Biochemist: The starting design is an antibody Fv against the acyl-coenzyme A thioesterase PaaI from Actinomycetes.

The target sequence is: MTETPQSSSGQSRDEILARLEEIYANDPAVREHGVTLGEVAEGRVVLHREVTADMVNSHEICHGGFLFHLADSALAYCVATFGAAPVTRRAEITYVAPARLGAHLVATARQSVEFGRDRMIEVGIEADGQLVAWFTGHSTSPRVHA

The starting heavy chain (HC) and light chain (LC), each numbered sequentially, are: VH: QVQLQQSRAELARPGASVKMSCKASGYTFTTYFMQWVKQRPGQALEWIGYIDTEDGDTKNNQKFKDKATLTADKSSSTAYMQLSSLTSDDSAVYYCARRYGGLAYWGQGTTLTVSS VL: DIVLTQSPAILSVTPGDSVSLSCRASQSVKVILHWYQQRSHESPRLLITYAKTLASGIPSRFSGNGSGTDFTLNINSVETEDFGMYFCQQSSPNTRTFGGGTKLEIK

The two are predicted to dock like this:
Amino acid sequence: MTETPQSSSGQSRDEILARLEEIYANDPAVREHGVTLGEVAEGRVVLHREVTADMVNSHEICHGGFLFHLADSALAYCVATFGAAPVTRRAEITYVAPARLGAHLVATARQSVEFGRDRMIEVGIEADGQLVAWFTGHSTSPRVHA
Amino acid sequence: QVQLQQSRAELARPGASVKMSCKASGYTFTTYFMQWVKQRPGQALEWIGYIDTEDGDTKNNQKFKDKATLTADKSSSTAYMQLSSLTSDDSAVYYCARRYGGLAYWGQGTTLTVSS
Amino acid sequence: DIVLTQSPAILSVTPGDSVSLSCRASQSVKVILHWYQQRSHESPRLLITYAKTLASGIPSRFSGNGSGTDFTLNINSVETEDFGMYFCQQSSPNTRTFGGGTKLEIK
């Protein structure tokens, strides 16, 4: 399988969606944790998750690690929209506001910069329409085998 | 709090066109595509197509490519569907819907009746 | 196009019964299958997404399983509010198609 980073301006949205749904079907780290795949376009992806009782602290606020997992997952799926295999090299998250028990989390990932095999991906997480976290990740794609 | 409010029932003659609307609230309109679905009385649901509300790109079921035209207006958070060259087969309830996984949010439906 | 065949077409039960509704795809849809309920004169309501994930606000008496071509919606201890139509829907590969439905009705 070649995973060369590529401009896929010739790919249809349906081809991108089919690729991501195949990845999702085989991704227990995402699927088994209640993350669902939303809208997909080249360089843009939406993932969802509900804040459940096993995700919150004693104040019923979602632990930041779950927000990080959601954002990092969204980065990976965003890179996959280009047909590239993602390897996260560095990531940073800013926790903007608490996400509370029962909230609908929506992570929207977008590529901001591409250089060579590297991509910067920005992810905003909203809880019921309000921003709760901002994530920036640096992804690189391994060289494909010849 | 997500709401999809659809325009009122339409009565039209064969050969005419109709444009129906779906006003979204309770979420960032451009985050999600708007889906459209047809249901004739007592029949299964049929997917018509979607519009990417951020850039206006559309995908239609091949069956509806010459029938339905999808547009969106970001400033009013409203999606539109125009049905052209109406026949009695176009008499149905039409829904707009939005994903959260599957189609988690649905409008109340707009009934179209096409009769002479 | 992928055809989704639902069975049975009509299922007559008494409240409290547990039931299983079947959806068979003409070719593999992996786990990309969703279940909807539609009560009389209402819009559809999402029950299960991606074969087994319960949608927000849906009671735990609903569950889904399956992958590939064979999928099941289970309702444990049917309540009076559960009567109505049930549809499955796939969005893979390039099209979105719905099954013909199963009517769940009171015996």

How does it sit?

Structural biologist: The HC loops cover target strand residues E39, R44, V46 and H48 and reach R13 and D14 on a helix. The LC lies along that helix, near E21 and E22. I mark binder residues HC or LC and leave target residues without a prefix. These structures and binding effects, however believable, are computed rather than measured.

Biochemist: The first round is HC R99->Y. What does the arginine touch?

Structural biologist: From CDR-H3, it forms a salt bridge with E39 and hydrogen bonds to the backbone of L37 and G38. Tyrosine is predicted to weaken binding greatly. No reliable pose emerges, but a rigid, neutral ring probably cannot reproduce those interactions.

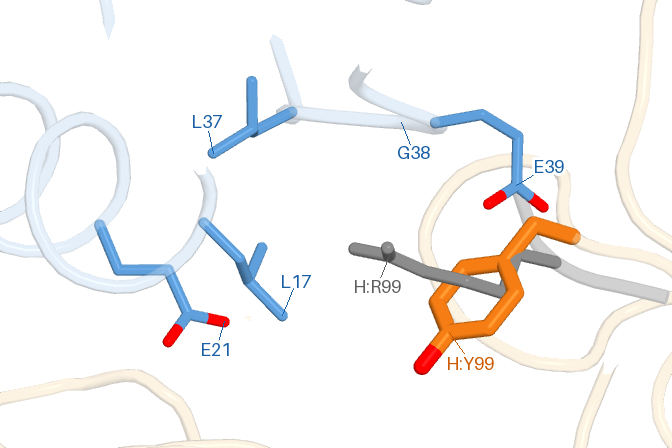
HC R99->Y near target L17, E21 and L37 to E39, with the old side chain gray, the new one orange and target residues blue. Each close-up shows one of several predicted models, with close polar atoms joined by dashes; only those that persist from model to model count as bonds in the text.

Biochemist: What about HC T31->S?

Structural biologist: This CDR-H1 threonine rests against V46. The variant is expected to be a weaker binder. Serine only grazes E39, and neighboring HC Y32 loses V46 and H48, despite gains elsewhere. Threonine's methyl group may help seat the loop.

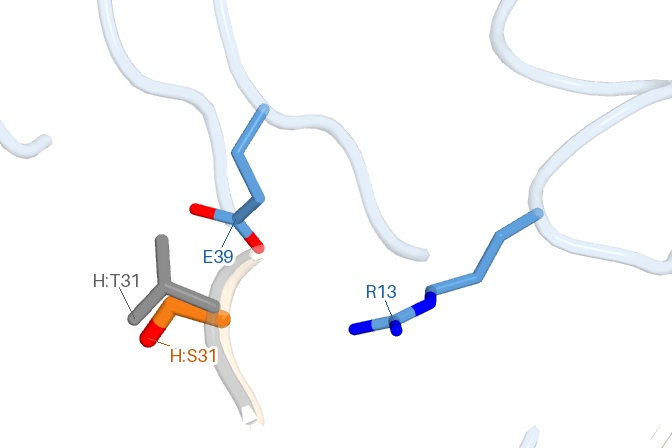
HC T31->S with target R13 and E39, the old binder overlaid on the new pose.

Biochemist: And HC D57->Q, in CDR-H2?

Structural biologist: The aspartate forms a salt bridge with R13. Predicted binding is essentially unchanged, so the starting design remains the current lead. Glutamine lies against P5 and R13. The charge may be dispensable because HC D52 and HC D55 also pair with R13.

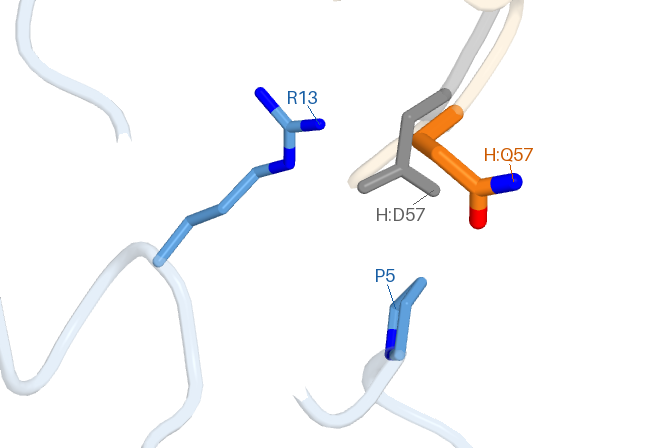
HC D57->Q beside target P5 and R13.

Biochemist: How does HC T31->S/HC Y50->R/LC R96->K fare?

Structural biologist: HC T31 touches V46, HC Y50 in CDR-H2 brushes R13 and D14, and LC R96 in CDR-L3 pairs with D14. The combination is expected to bind about as well as the current lead and is not kept. HC R50 takes over the D14 salt bridge, LC K96 makes no lasting contact, and HC S31 hardly reaches the target. HC R99 also gains a bridge to E21. The new pairings may offset the serine's cost.

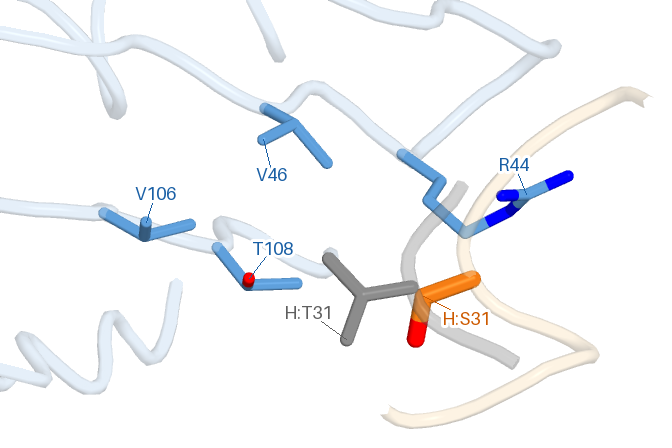
HC T31->S among target R44, V46, V106 and T108.

Biochemist: Next comes HC F33->R/HC G101->S/LC V31->K.

Structural biologist: HC F33 in CDR-H1 lies against E39 and hydrogen bonds to it through its own backbone. HC G101 in CDR-H3 skims T36, L37 and H48, while LC V31 in CDR-L1 contacts A25 and R31. This is expected to be a much weaker binder. With no dependable pose, I cannot single out a substitution as the cause.

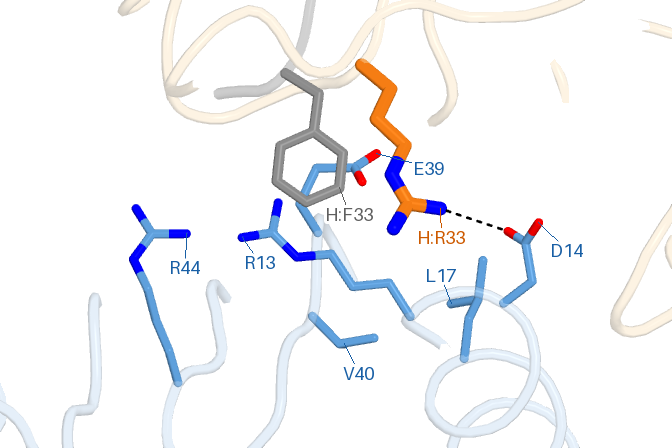
HC F33->R with target residues including R13, D14, E39 and R44.

Biochemist: What happens with HC D57->S/HC Y100->D/LC Y50->T?

Structural biologist: HC D57 pairs with R13. HC Y100 in CDR-H3 sits against H48 and H104, LC Y50 in CDR-L2 against Y24, T36 and L37, and both hydrogen bond to target backbone. The set is predicted to weaken binding sharply. HC S57 hydrogen bonds to R13, HC D100 meets T36 and H48, and LC T50 touches Y24 and A25. Losing both rings' packing is a plausible cause, though neither is tested alone here.

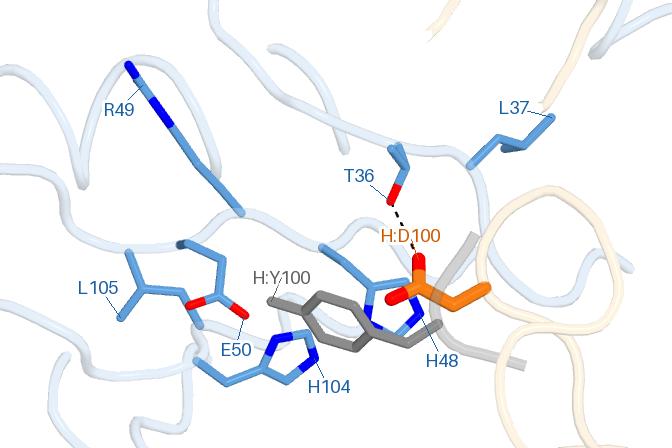
HC Y100->D with target residues including T36, H48, R49 and H104.

Biochemist: And LC S91->H?

Structural biologist: This CDR-L3 serine scarcely reaches E21. Histidine is predicted to strengthen binding, and the variant becomes the current lead. LC H91 hydrogen bonds to E21, as LC Y50 now does, and HC F33 gains contact with R13. The longer side chain probably spans a gap that serine leaves open.

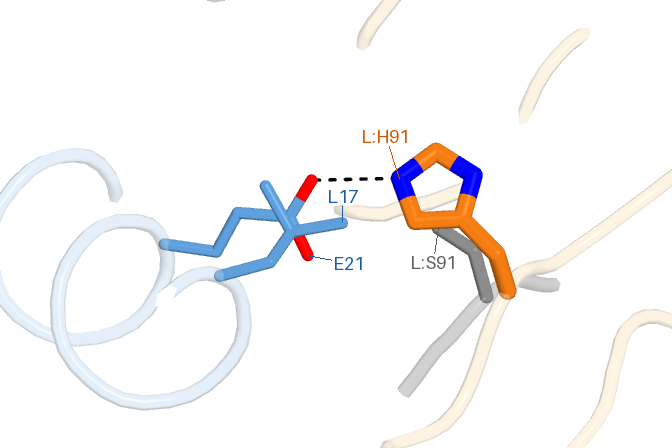
LC S91->H beside target L17 and E21.

Biochemist: What does LC I32->S do?

Structural biologist: The isoleucine, in CDR-L1, presses against E21. The variant is expected to be a stronger binder and is carried forward. Serine adds a hydrogen bond to E21, and a hydroxyl likely suits that carboxylate better than a hydrocarbon does.

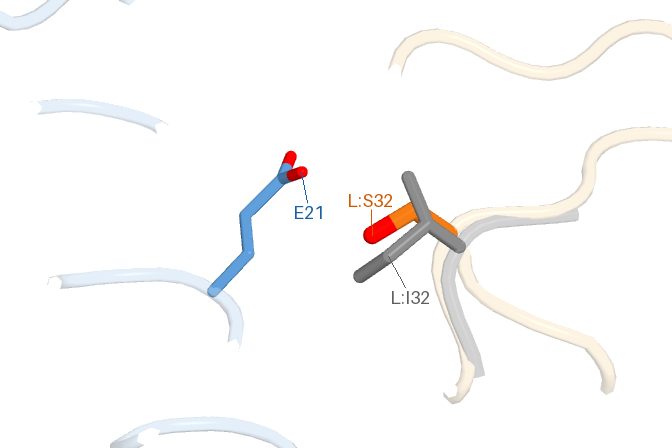
LC I32->S beside target E21.

Biochemist: The next round is HC T31->V/HC R99->P/LC K30->R.

Structural biologist: In the current lead, HC T31 touches V46, HC R99 bonds to the backbone of L37 and G38, and LC K30 in CDR-L1 pairs with E22. Together the substitutions are predicted to weaken binding severely. HC V31 keeps V46 and LC R30 keeps the salt bridge, but HC P99 only brushes E39. Proline is the likeliest cause, since it cannot donate hydrogen bonds and constrains the loop, but its effect is not isolated.

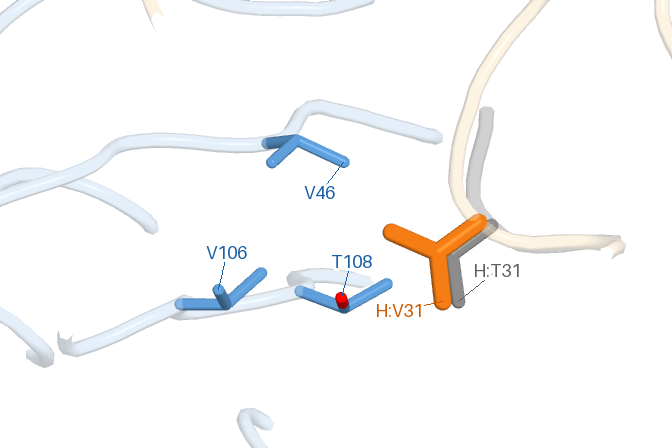
HC T31->V with target V46, V106 and T108.

Biochemist: How about HC Y100->M/LC V31->K/LC N94->D?

Structural biologist: HC Y100 now contacts H48 and H104 to V106, and bonds to target backbone. LC V31 touches Y24, A25 and R31, and LC N94 in CDR-L3 grazes D14. The result is expected to be a stronger binder, and all three substitutions enter the current lead. HC M100 retains only H48, and neither new LC residue holds a steady contact. The pose shifts: HC Y50 hydrogen bonds to D14 and HC R99 regains its E39 salt bridge, while HC Y32 loses some packing and HC E54 its bridge to R44. The local contacts do not explain the gain, so the repositioning may be responsible.

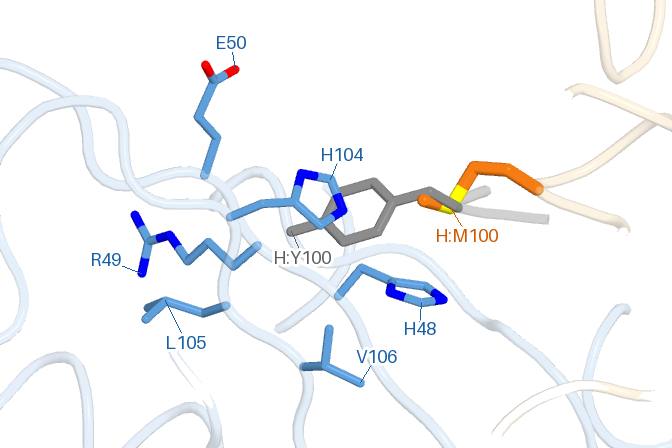
HC Y100->M with target H48 to E50 and H104 to V106.

Biochemist: What about HC D52->S?

Structural biologist: This CDR-H2 aspartate bridges both R13 and R44. With serine, the design is expected to be a far weaker binder. There is no trustworthy pose, but removing a negative charge between two arginines is probably costly.

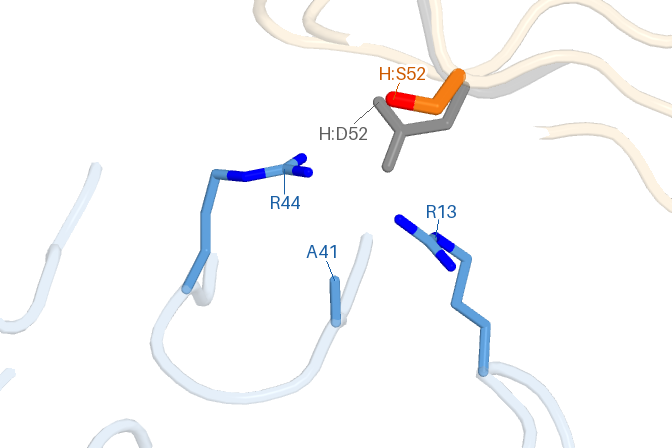
HC D52->S with target R13, A41 and R44, the variant overlaid on the earlier pose.

Biochemist: And LC K30->D?

Structural biologist: The lysine still pairs with E22. Reversing its charge is predicted to weaken binding greatly. The pose is uncertain, though repulsion between aspartate and E22 is a reasonable inference.

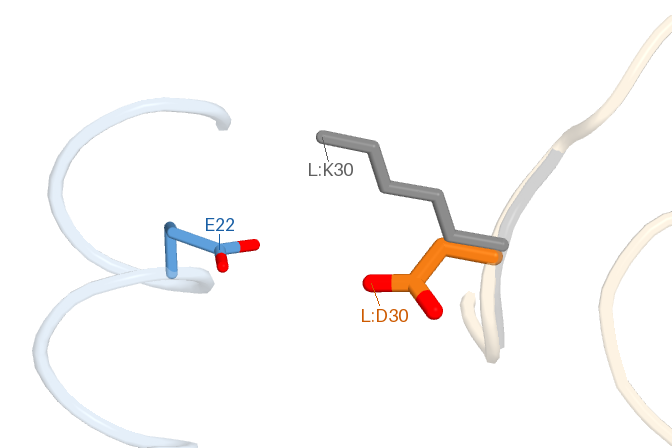
LC K30->D with target E22, the variant overlaid on the earlier pose.

Biochemist: What does HC D52->Y give?

Structural biologist: It replaces the same aspartate between R13 and R44. A much weaker binder is expected, again without a settled pose. Since small and large neutral residues both fare badly, lost charge is the simplest explanation.

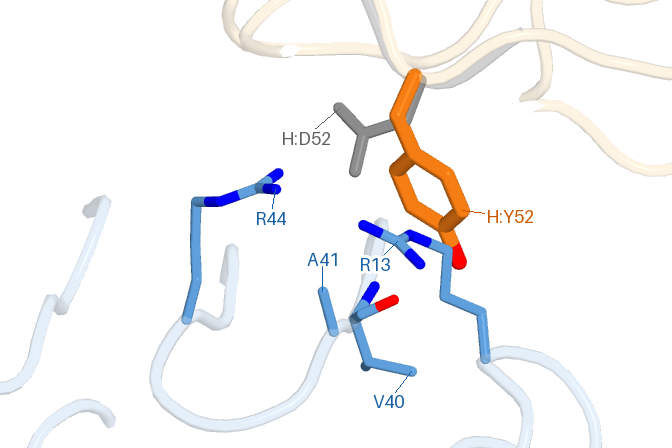
HC D52->Y with target R13, V40, A41 and R44, the variant overlaid on the earlier pose.

Biochemist: And LC Y50->H?

Structural biologist: The tyrosine now lies against E21 and hydrogen bonds to it. Histidine is predicted to weaken binding by a large margin. It finds no stable contact, the pose moves, and LC H91 loses its packing against E21. The shorter ring probably lacks the necessary reach.

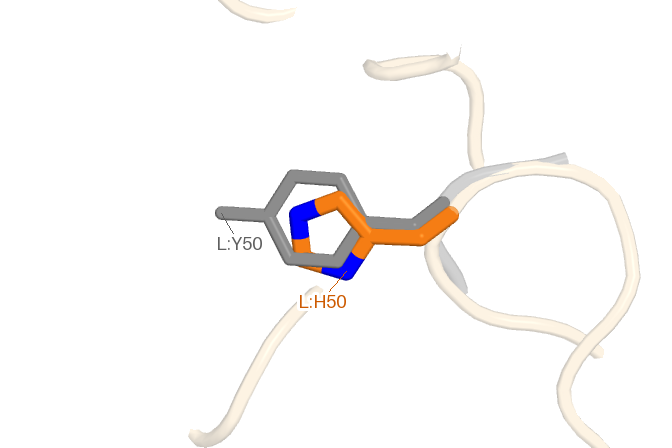
LC Y50->H, with the old binder overlaid on the new pose.

Biochemist: Which design comes out best overall?

Structural biologist: The one carrying HC Y100->M/LC V31->K/LC I32->S/LC S91->H/LC N94->D. It is expected to be a far stronger binder than the start, and its interface is modelled with confidence.

Its sequence is: VH: QVQLQQSRAELARPGASVKMSCKASGYTFTTYFMQWVKQRPGQALEWIGYIDTEDGDTKNNQKFKDKATLTADKSSSTAYMQLSSLTSDDSAVYYCARRMGGLAYWGQGTTLTVSS VL: DIVLTQSPAILSVTPGDSVSLSCRASQSVKKSLHWYQQRSHESPRLLITYAKTLASGIPSRFSGNGSGTDFTLNINSVETEDFGMYFCQQHSPDTRTFGGGTKLEIK

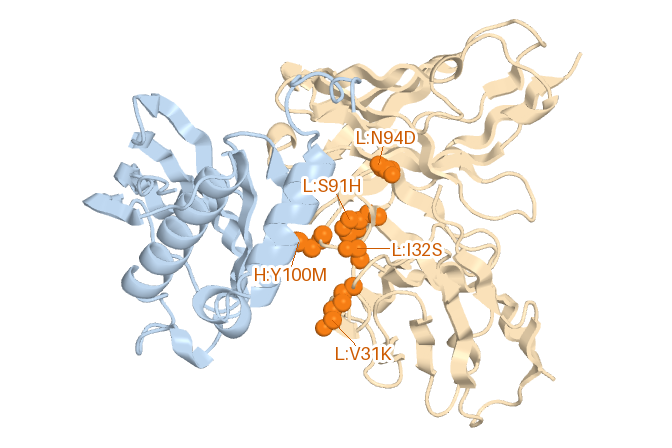
The final complex, with the target pale blue, the binder pale orange and side chains that differ from the start as orange spheres.

Biochemist: So what does this target want from a binder?

Structural biologist: The predictions favor matched charges: an acid at HC 52 between R13 and R44, arginine at HC 99 for E39 and the nearby backbone, and a positive residue at LC 30 facing E22. Around E21 they favor hydrogen bond donors that reach it, namely serine at LC 32, tyrosine at LC 50 and histidine at LC 91. Threonine is preferred to serine at HC 31, against V46. HC 57 tolerates glutamine, while methionine at HC 100 is supported only alongside its two LC companions. The predictions argue against neutralizing HC 52, placing an acid opposite E22, shortening LC 50, or giving up the arginine at HC 99.